Engineer: The target is the outer-membrane lipoprotein carrier protein from Acidiferrobacter.

Target sequence: MTMMGRRFLRIVLWWTVLMPAPVLGADLARFFATVHTLHGRFTQIVRDRHGHVVSRGHGQVWLERPGRFRWDYAAPYREQIVGHGRQVWLYDPGLAQATRYKASAALGRTPALLLAGDGHLSGLFAVQTLADHDGLRWVRLRPRGHGQGFRWIRIAYRGVRIRRIVVRDAMGQTTDIRLHDLHWNMALPSSTFRFRPPPHTAIVYQ

Starting minibinder: MRRIHAIRFYTPSGFPLPRPFRRELKRQIDARDPEPGSEIIDVGGRRYLVEVTERDDRLAATATELD

Computed backbone of the complex, before any changes:
Amino acid sequence: MTMMGRRFLRIVLWWTVLMPAPVLGADLARFFATVHTLHGRFTQIVRDRHGHVVSRGHGQVWLERPGRFRWDYAAPYREQIVGHGRQVWLYDPGLAQATRYKASAALGRTPALLLAGDGHLSGLFAVQTLADHDGLRWVRLRPRGHGQGFRWIRIAYRGVRIRRIVVRDAMGQTTDIRLHDLHWNMALPSSTFRFRPPPHTAIVYQ
Amino acid sequence: MRRIHAIRFYTPSGFPLPRPFRRELKRQIDARDPEPGSEIIDVGGRRYLVEVTERDDRLAATATELD
């Protein structure tokens, strides 16, 4: 008398091969500590939640600590994002409009703002080291709060050289940015980070 | 044939809308011969409450992402 339908008892051995989470990715912290200016080129691909490419772009990036950055899209449509002090300008010539944001409202949520920041990331993100991939070291930044508009940011690097930034937004869209032709710690003209709206440009404050 | 002179974009996160969405949304508003009032417009699977106002013979819009 005993017919036992044996449900398996699964001893879940959760071997976490997690590195000690420690250190904000030591190389990423070194980037913030030692790279004071940066100039280079980027390419960008945006995919929707179904994986279809919805945008391609390329351009140039500049940063200078503390808190100055410029991100210029050259094609297919020109756009400039310029951060200086507590202000971020977004210039869209296709709209004939320049929008000024407080940096605090956009802080840490775009690749340029993250890279130009102080590196403390202000406890805004949980930082996780991922497995090395494609000859690069990877970290993932996940927002600690809700309402952030994105699910995670992944940064790939070798030494202090940031090579790739991937952002997944809350709607499942992915922005994949690759950096190349990078020059570190060269002096940049002060005019690099000055934004002056062209004639016939609507000015919007947000 | 009137066009929006200026447009503000609001998102739940406070991040700017991605560039394709900003441009397409303005294009759709302008194509509808805008007048003061409110309308919901869908762009790329995202819904926006678009409010058009007029001041000094110019139209302005506010686009608020709903979901």
């Amino acid at each position: 008398m005993t017919m036992m339908g044996r449900r398996f008892l699964r001893i879940v051995l959760w071997w976490t091969v997690l590195m000690p989470a420690p250190v904000l990715g030591a190389d990423l912290a070194r980037f913030f500590a030692t790279v004071h200016t940066l100039h280079g080129r980027f390419t960008q691909i945006v995919r929707d939640r179904h994986g279809h490419v919805v945008s391609r772009g390329h351009g140039q990036v500049w940063l200078e600590r503390p808190g100055r950055f410029r991100w210029d899209y050259a094609a297919p449509y020109r756009e400039q994002i310029v951060g200086h002090g507590r202000q971020v300008w977004l210039y869209d010539p296709g709209l004939a409009q320049a929008t000024r944001y407080k940096a605090s409202a956009a802080l840490g949520r775009t690749p340029a703002l993250l890279l130009a920041g102080d590196g403390h990331l202000s406890g805004l993100f949980a930082v996780q080291t991922l497995a090395d991939h494609d000859g690069l070291r990877w970290v993932r930044l996940r927002p600690r709060g809700h309402g952030q508009g994105f699910r995670w940011i992944r940064i790939a690097y070798r030494g202090v050289r940031i090579r790739r930034i991937v952002v997944r937004d809350a709607m499942g869209q992915t922005t994949d940015i690759r950096l190349h032709d990078l020059h570190w710690n060269m002096a940049l003209p002060s005019s690099t980070f000055r934004f002056r709206p062209p004639p016939h440009t609507a000015i919007v404050y947000q | 044939m009137r066009r929006i002179h200026a447009i503000r974009f609001y998102t739940p996160s406070g991040f700017p809308l991605p560039r394709p969405f900003r441009r397409e949304l303005k294009r759709q508003i302008d194509a509808r011969d805008p007048e003061p009032g409110s309308e919901i417009i869908d762009v790329g699977g995202r819904r926006y409450l678009v409010e058009v106002t007029e001041r000094d013979d110019r139209l302005a819009a506010t686009a608020t992402e709903l979901d």

Analyst: All structures and binding outcomes here come from prediction, not measurement.

Engineer: Would you expect Arg8→Leu to help this binder engage the target?

Analyst: No, it should hinder engagement. Arg8, in the binder's first strand, lies against target Val204 and Gln206. The leucine mutant cannot be placed reliably on the target, so its contacts offer no explanation.

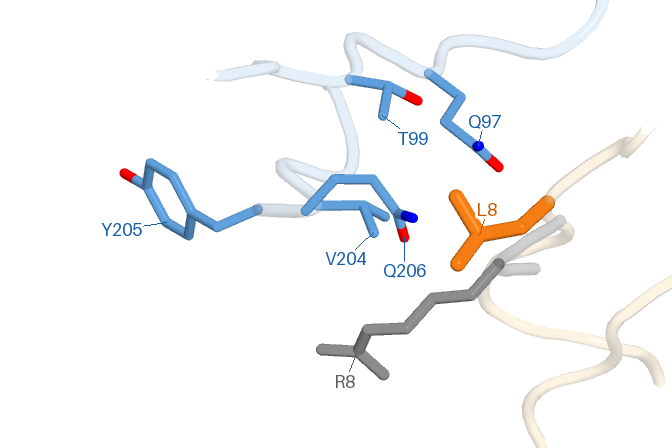
Arg8→Leu near target Val204, Tyr205 and Gln206, with the old side chain gray, the new one orange and target residues blue. Here and below, any dashes link polar atoms that lie close in one sampled model; the description keeps to bonds found in a majority of the models.

Engineer: Relative to the running best, would Arg23→Asp be expected to raise or lower binding?

Analyst: Lower it, most likely. Arg23, in the binder's first helix, forms a salt bridge with target Asp92 and touches Tyr77, Gly94 and Leu95. No dependable pose emerges with aspartate, but repulsion from Asp92 is a plausible cause.

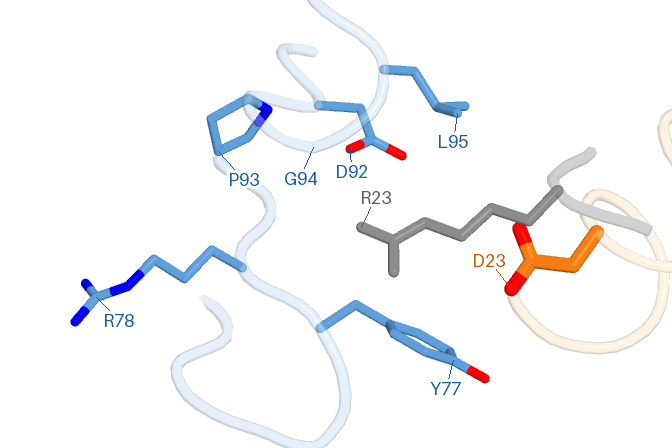
Arg23→Asp beside target Tyr77, Asp92 and Leu95.

Engineer: Is the Phe9→His mutant predicted to bind worse than the running best?

Analyst: Yes, worse. Phe9, in the first strand, rests on target Leu95 and makes a backbone hydrogen bond to Gln206. A smaller, more polar ring may suit that leucine poorly, though the mutant's placement is uncertain.

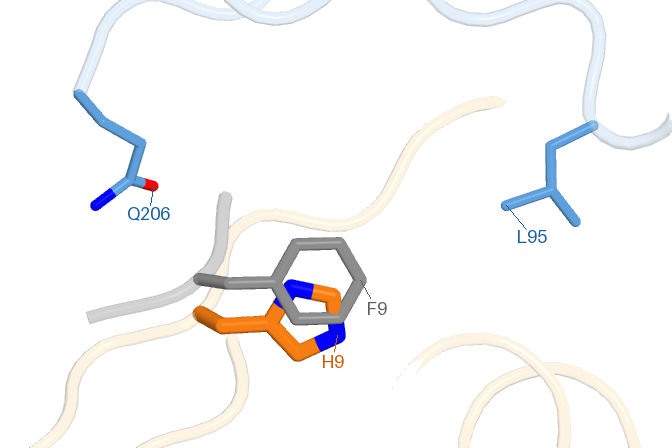
Phe9→His with target Leu95 and Gln206.

Engineer: Does Pro16→Leu favour predicted binding or disfavour it?

Analyst: It favours it, and this mutant becomes the running best. In the binder's loop, Pro16 touches target Leu90 and Tyr101, while leucine keeps only Leu90. Binder Arg46 gains a hydrogen bond to target Gln173, and binder Phe15 loses target Phe150. Removing proline's backbone constraint may let the loop settle better, but the contacts alone don't explain the gain.

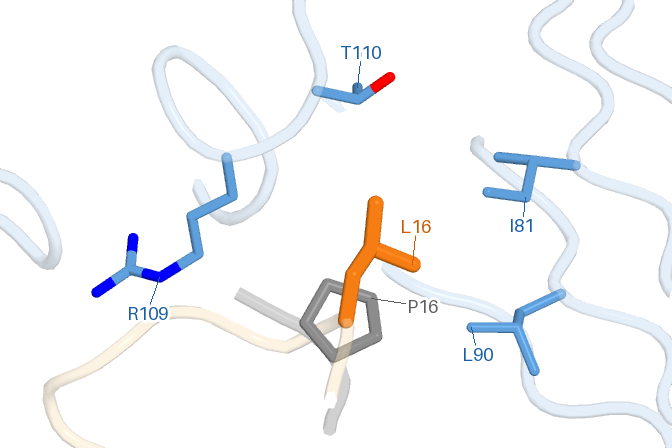
Pro16→Leu near target Ile81, Leu90, Arg109 and Thr110, with the old binder laid onto the new pose.

Engineer: With Leu16 in place, does Arg23→Met enhance modelled binding?

Analyst: No, it reduces it. Methionine still meets target Gly94 and Leu95, but gives up the Asp92 salt bridge, the Tyr77 contact and a hydrogen bond to the Arg78 backbone. Extra packing by binder Phe15 and Leu16 apparently cannot compensate.

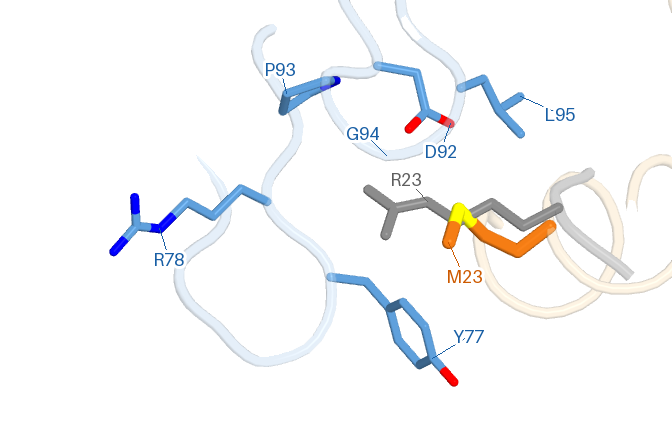
Arg23→Met among target Tyr77, Arg78, Asp92 and Leu95.

Engineer: Could Arg22→Val weaken the predicted interaction?

Analyst: Unlikely; it should stay similar. In the running best, this helix arginine only grazes target Leu90, Asp92 and Leu95, and valine just brushes Leu95, so there seems little to lose. A few contacts disappear elsewhere without evident cost. The edit is not carried forward.

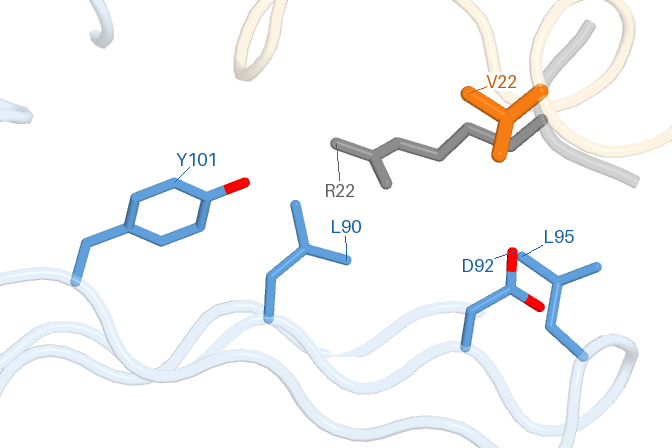
Arg22→Val near target Leu90, Asp92 and Leu95.

Engineer: Would you expect His5→Leu to help the binder engage?

Analyst: No, it should hinder engagement severely. His5, in a loop near the binder's N-terminus, sits against target Ala202, and leucine leaves the complex without a trustworthy pose. That modest contact doesn't account for so large a drop.

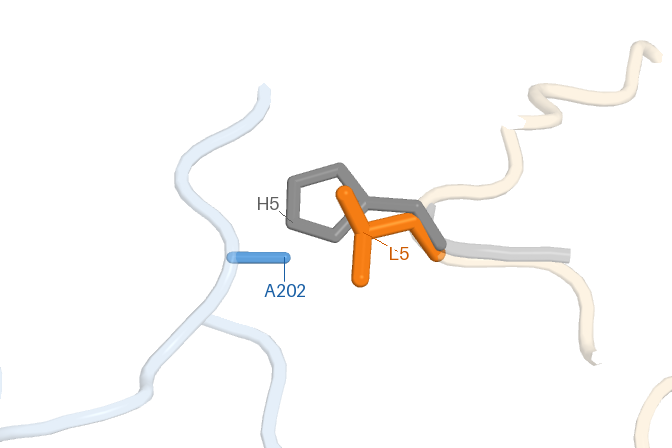
His5→Leu beside target Ala202.

Engineer: Would Arg23→Tyr be expected to raise or lower binding relative to the running best?

Analyst: Raise it, most likely, so Tyr23 joins Leu16. Tyrosine keeps the contacts with target Tyr77, Gly94 and Leu95, and replaces the Asp92 salt bridge with packing and a hydrogen bond. Given aspartate and methionine, the site seems to prefer a large side chain with a polar tip. Binder Pro12 also gains target Ala170 and Met171, and binder Ser13 hydrogen-bonds to target Asp169.

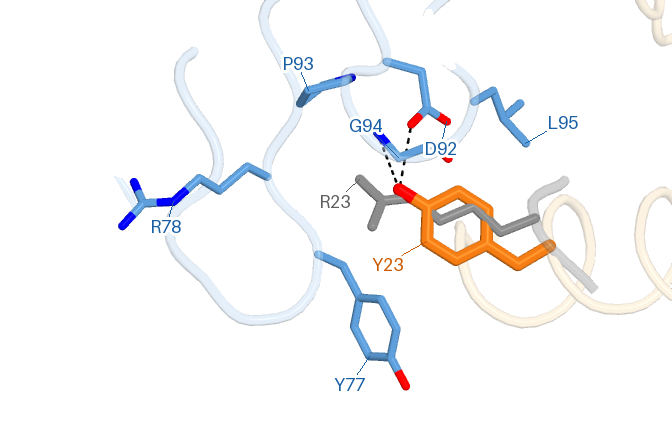
Arg23→Tyr with target Tyr77, Asp92, Gly94 and Leu95.

Engineer: Is the Pro20→Glu mutant predicted to bind worse than the running best?

Analyst: No, better, and it is carried forward. Pro20, in the first helix, touches target Tyr77. Glutamate keeps that contact and reaches target Ser55, with a hydrogen bond that proline's side chain cannot make. Binder Arg22 gains a salt bridge to target Asp92, while binder Tyr23 trades its hydrogen bond to Asp92 for one to the target's Arg78 backbone. These polar contacts may together explain the gain.

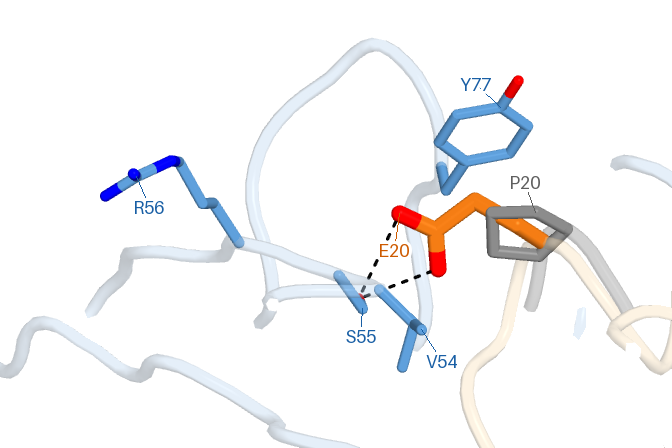
Pro20→Glu near target Ser55 and Tyr77.

Engineer: Does Glu65→Asp favour or disfavour binding in the model?

Analyst: It disfavours it. Glu65, in the binder's fourth strand, leans on target Met171, which aspartate scarcely reaches. The charge is unchanged, so length probably matters. Binder Arg8 and Phe15 also lose hydrogen bonds to the target backbone, and binder Pro12 loses target Ala170.

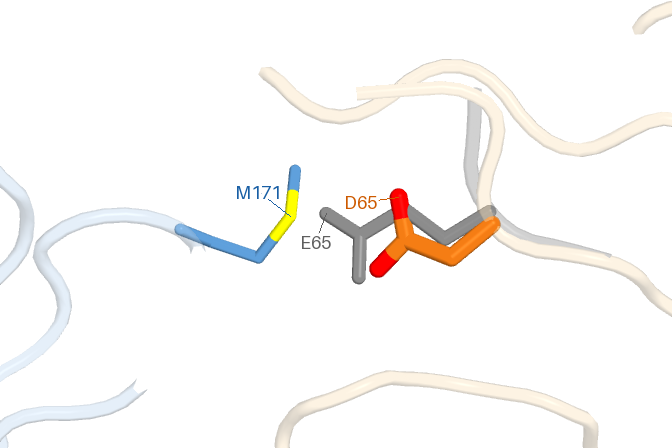
Glu65→Asp beside target Met171.

Engineer: Does the Phe15→Asp mutant enhance predicted binding?

Analyst: No, it reduces it greatly. The loop's Phe15 nestles among target Ile81, Val88, Tyr101, Ala106, Arg109 and Thr110, with a backbone hydrogen bond to Arg109. With aspartate the pose shifts, the residue meets target Gly149 instead, and binder Pro12 and Ser13 lose contacts too. A small charged group is presumably a poor fit for this largely hydrophobic pocket.

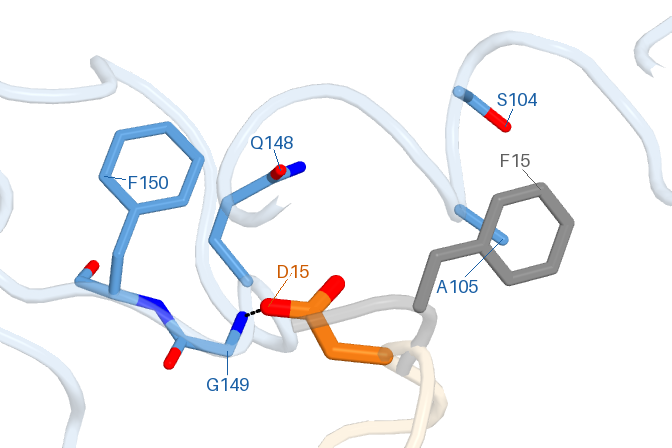
Phe15→Asp near target Gln148, Gly149 and Phe150, with the old binder laid onto the new pose.

Engineer: Could Tyr23→Ala weaken the modelled interaction?

Analyst: Yes, it likely weakens it. Alanine retains only target Tyr77, losing the packing against Asp92, Gly94 and Leu95 and the hydrogen bonds to the Arg78 and Gly94 backbones. That again suggests a need for both reach and polarity.

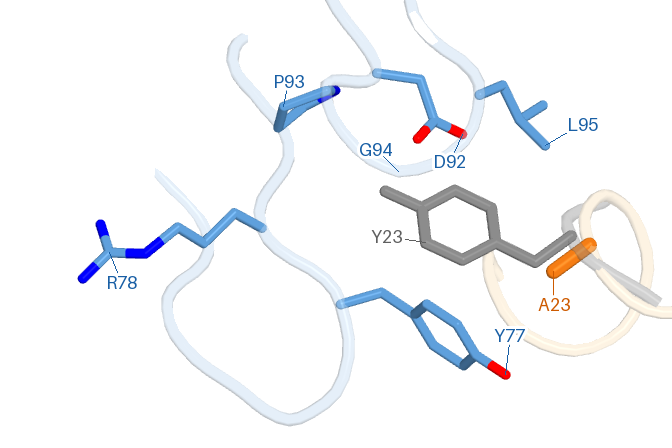
Tyr23→Ala among target Tyr77, Arg78, Asp92 and Gly94.

Engineer: Would you expect Arg19→Asn to help engagement?

Analyst: No, it should hinder it badly. Arg19, in the first helix, lies against target Tyr73, Tyr77 and Glu79 and hydrogen-bonds to the Tyr77 backbone. Asparagine keeps all but Tyr73, while binder Phe9, Pro12 and Phe15 lose contacts elsewhere. A long, positive side chain may be what this aromatic and acidic patch needs.

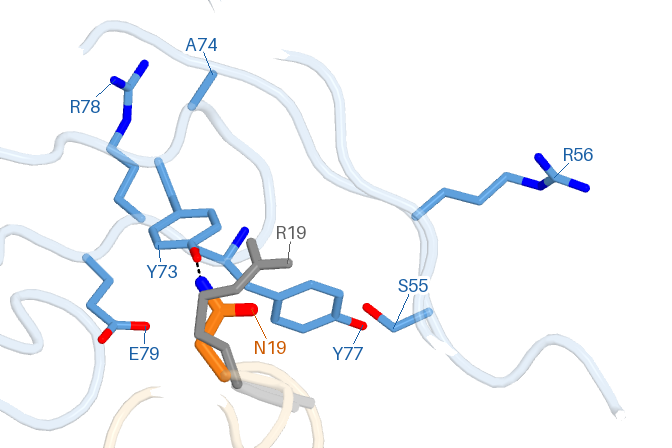
Arg19→Asn with target Tyr73, Tyr77 and Glu79.

Engineer: Against the running best, would Leu16→Asp be expected to raise or lower binding?

Analyst: Lower it, most likely. By now the loop's Leu16 sits among target Pro111, Phe150, Val167 and Thr175, with a backbone hydrogen bond to Gln173. Aspartate leaves them all and merely skims target Arg109, probably because burying a charge there is costly.

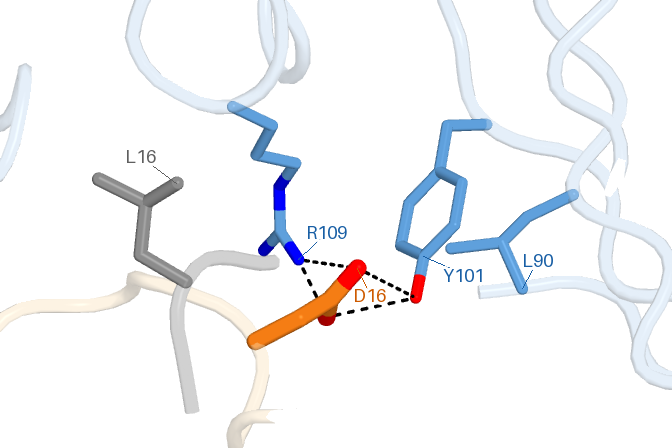
Leu16→Asp near target Leu90, Tyr101 and Arg109, with the old binder laid onto the new pose.

Engineer: Is the Arg8→Tyr mutant predicted to bind worse than the running best?

Analyst: Yes, far worse. Tyrosine still lies against target Val204 and Gln206, but lacks arginine's hydrogen bond to the Tyr205 backbone. Since leucine also fares worse, packing alone seems insufficient at this strand position, although that bond may not explain the whole drop.

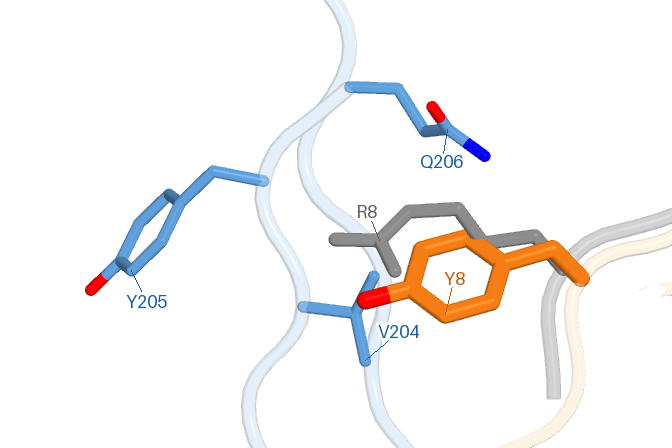
Arg8→Tyr beside target Val204, Tyr205 and Gln206.

Engineer: Which design is best overall?

Analyst: The Pro16→Leu/Pro20→Glu/Arg23→Tyr mutant, which is predicted to bind far better than the start and has a confidently modelled interface.

Final sequence: MRRIHAIRFYTPSGFLLPREFRYELKRQIDARDPEPGSEIIDVGGRRYLVEVTERDDRLAATATELD

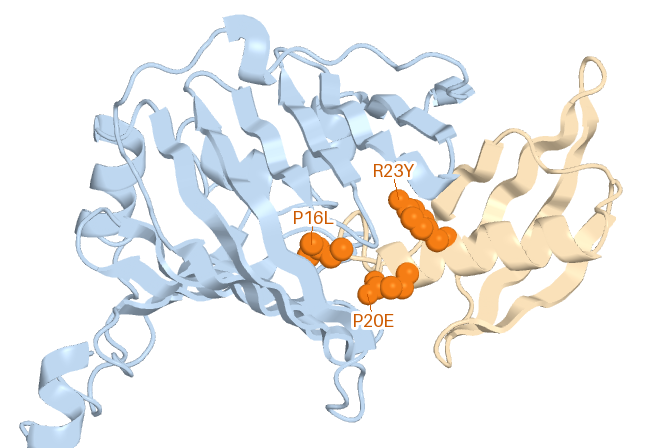
The final complex, with the target pale blue, the binder pale orange and the side chains from Pro16→Leu/Pro20→Glu/Arg23→Tyr as orange spheres.

Engineer: What does this target want from a binder?

Analyst: The predictions favour a hydrophobic binder loop, with Phe15 by target Ile81, Val88 and Tyr101, and Leu16 by target Phe150 and Val167. In the binder's helix they favour long side chains with polar ends: Arg19 at target Tyr73 and Glu79, Glu20 at target Ser55, and Tyr23 between target Tyr77 and Asp92. They also favour keeping binder His5 and Arg8 against the target's C-terminal stretch, binder Phe9 on target Leu95, and binder Glu65 within reach of target Met171.

Binder position 22 tolerates valine, though that comparison comes from a design in which Arg22 lacks its salt bridges. The predictions argue against aspartate at binder positions 15, 16 and 23, shorter side chains at 19 and 65, and purely nonpolar replacements at 5, 8 and 23.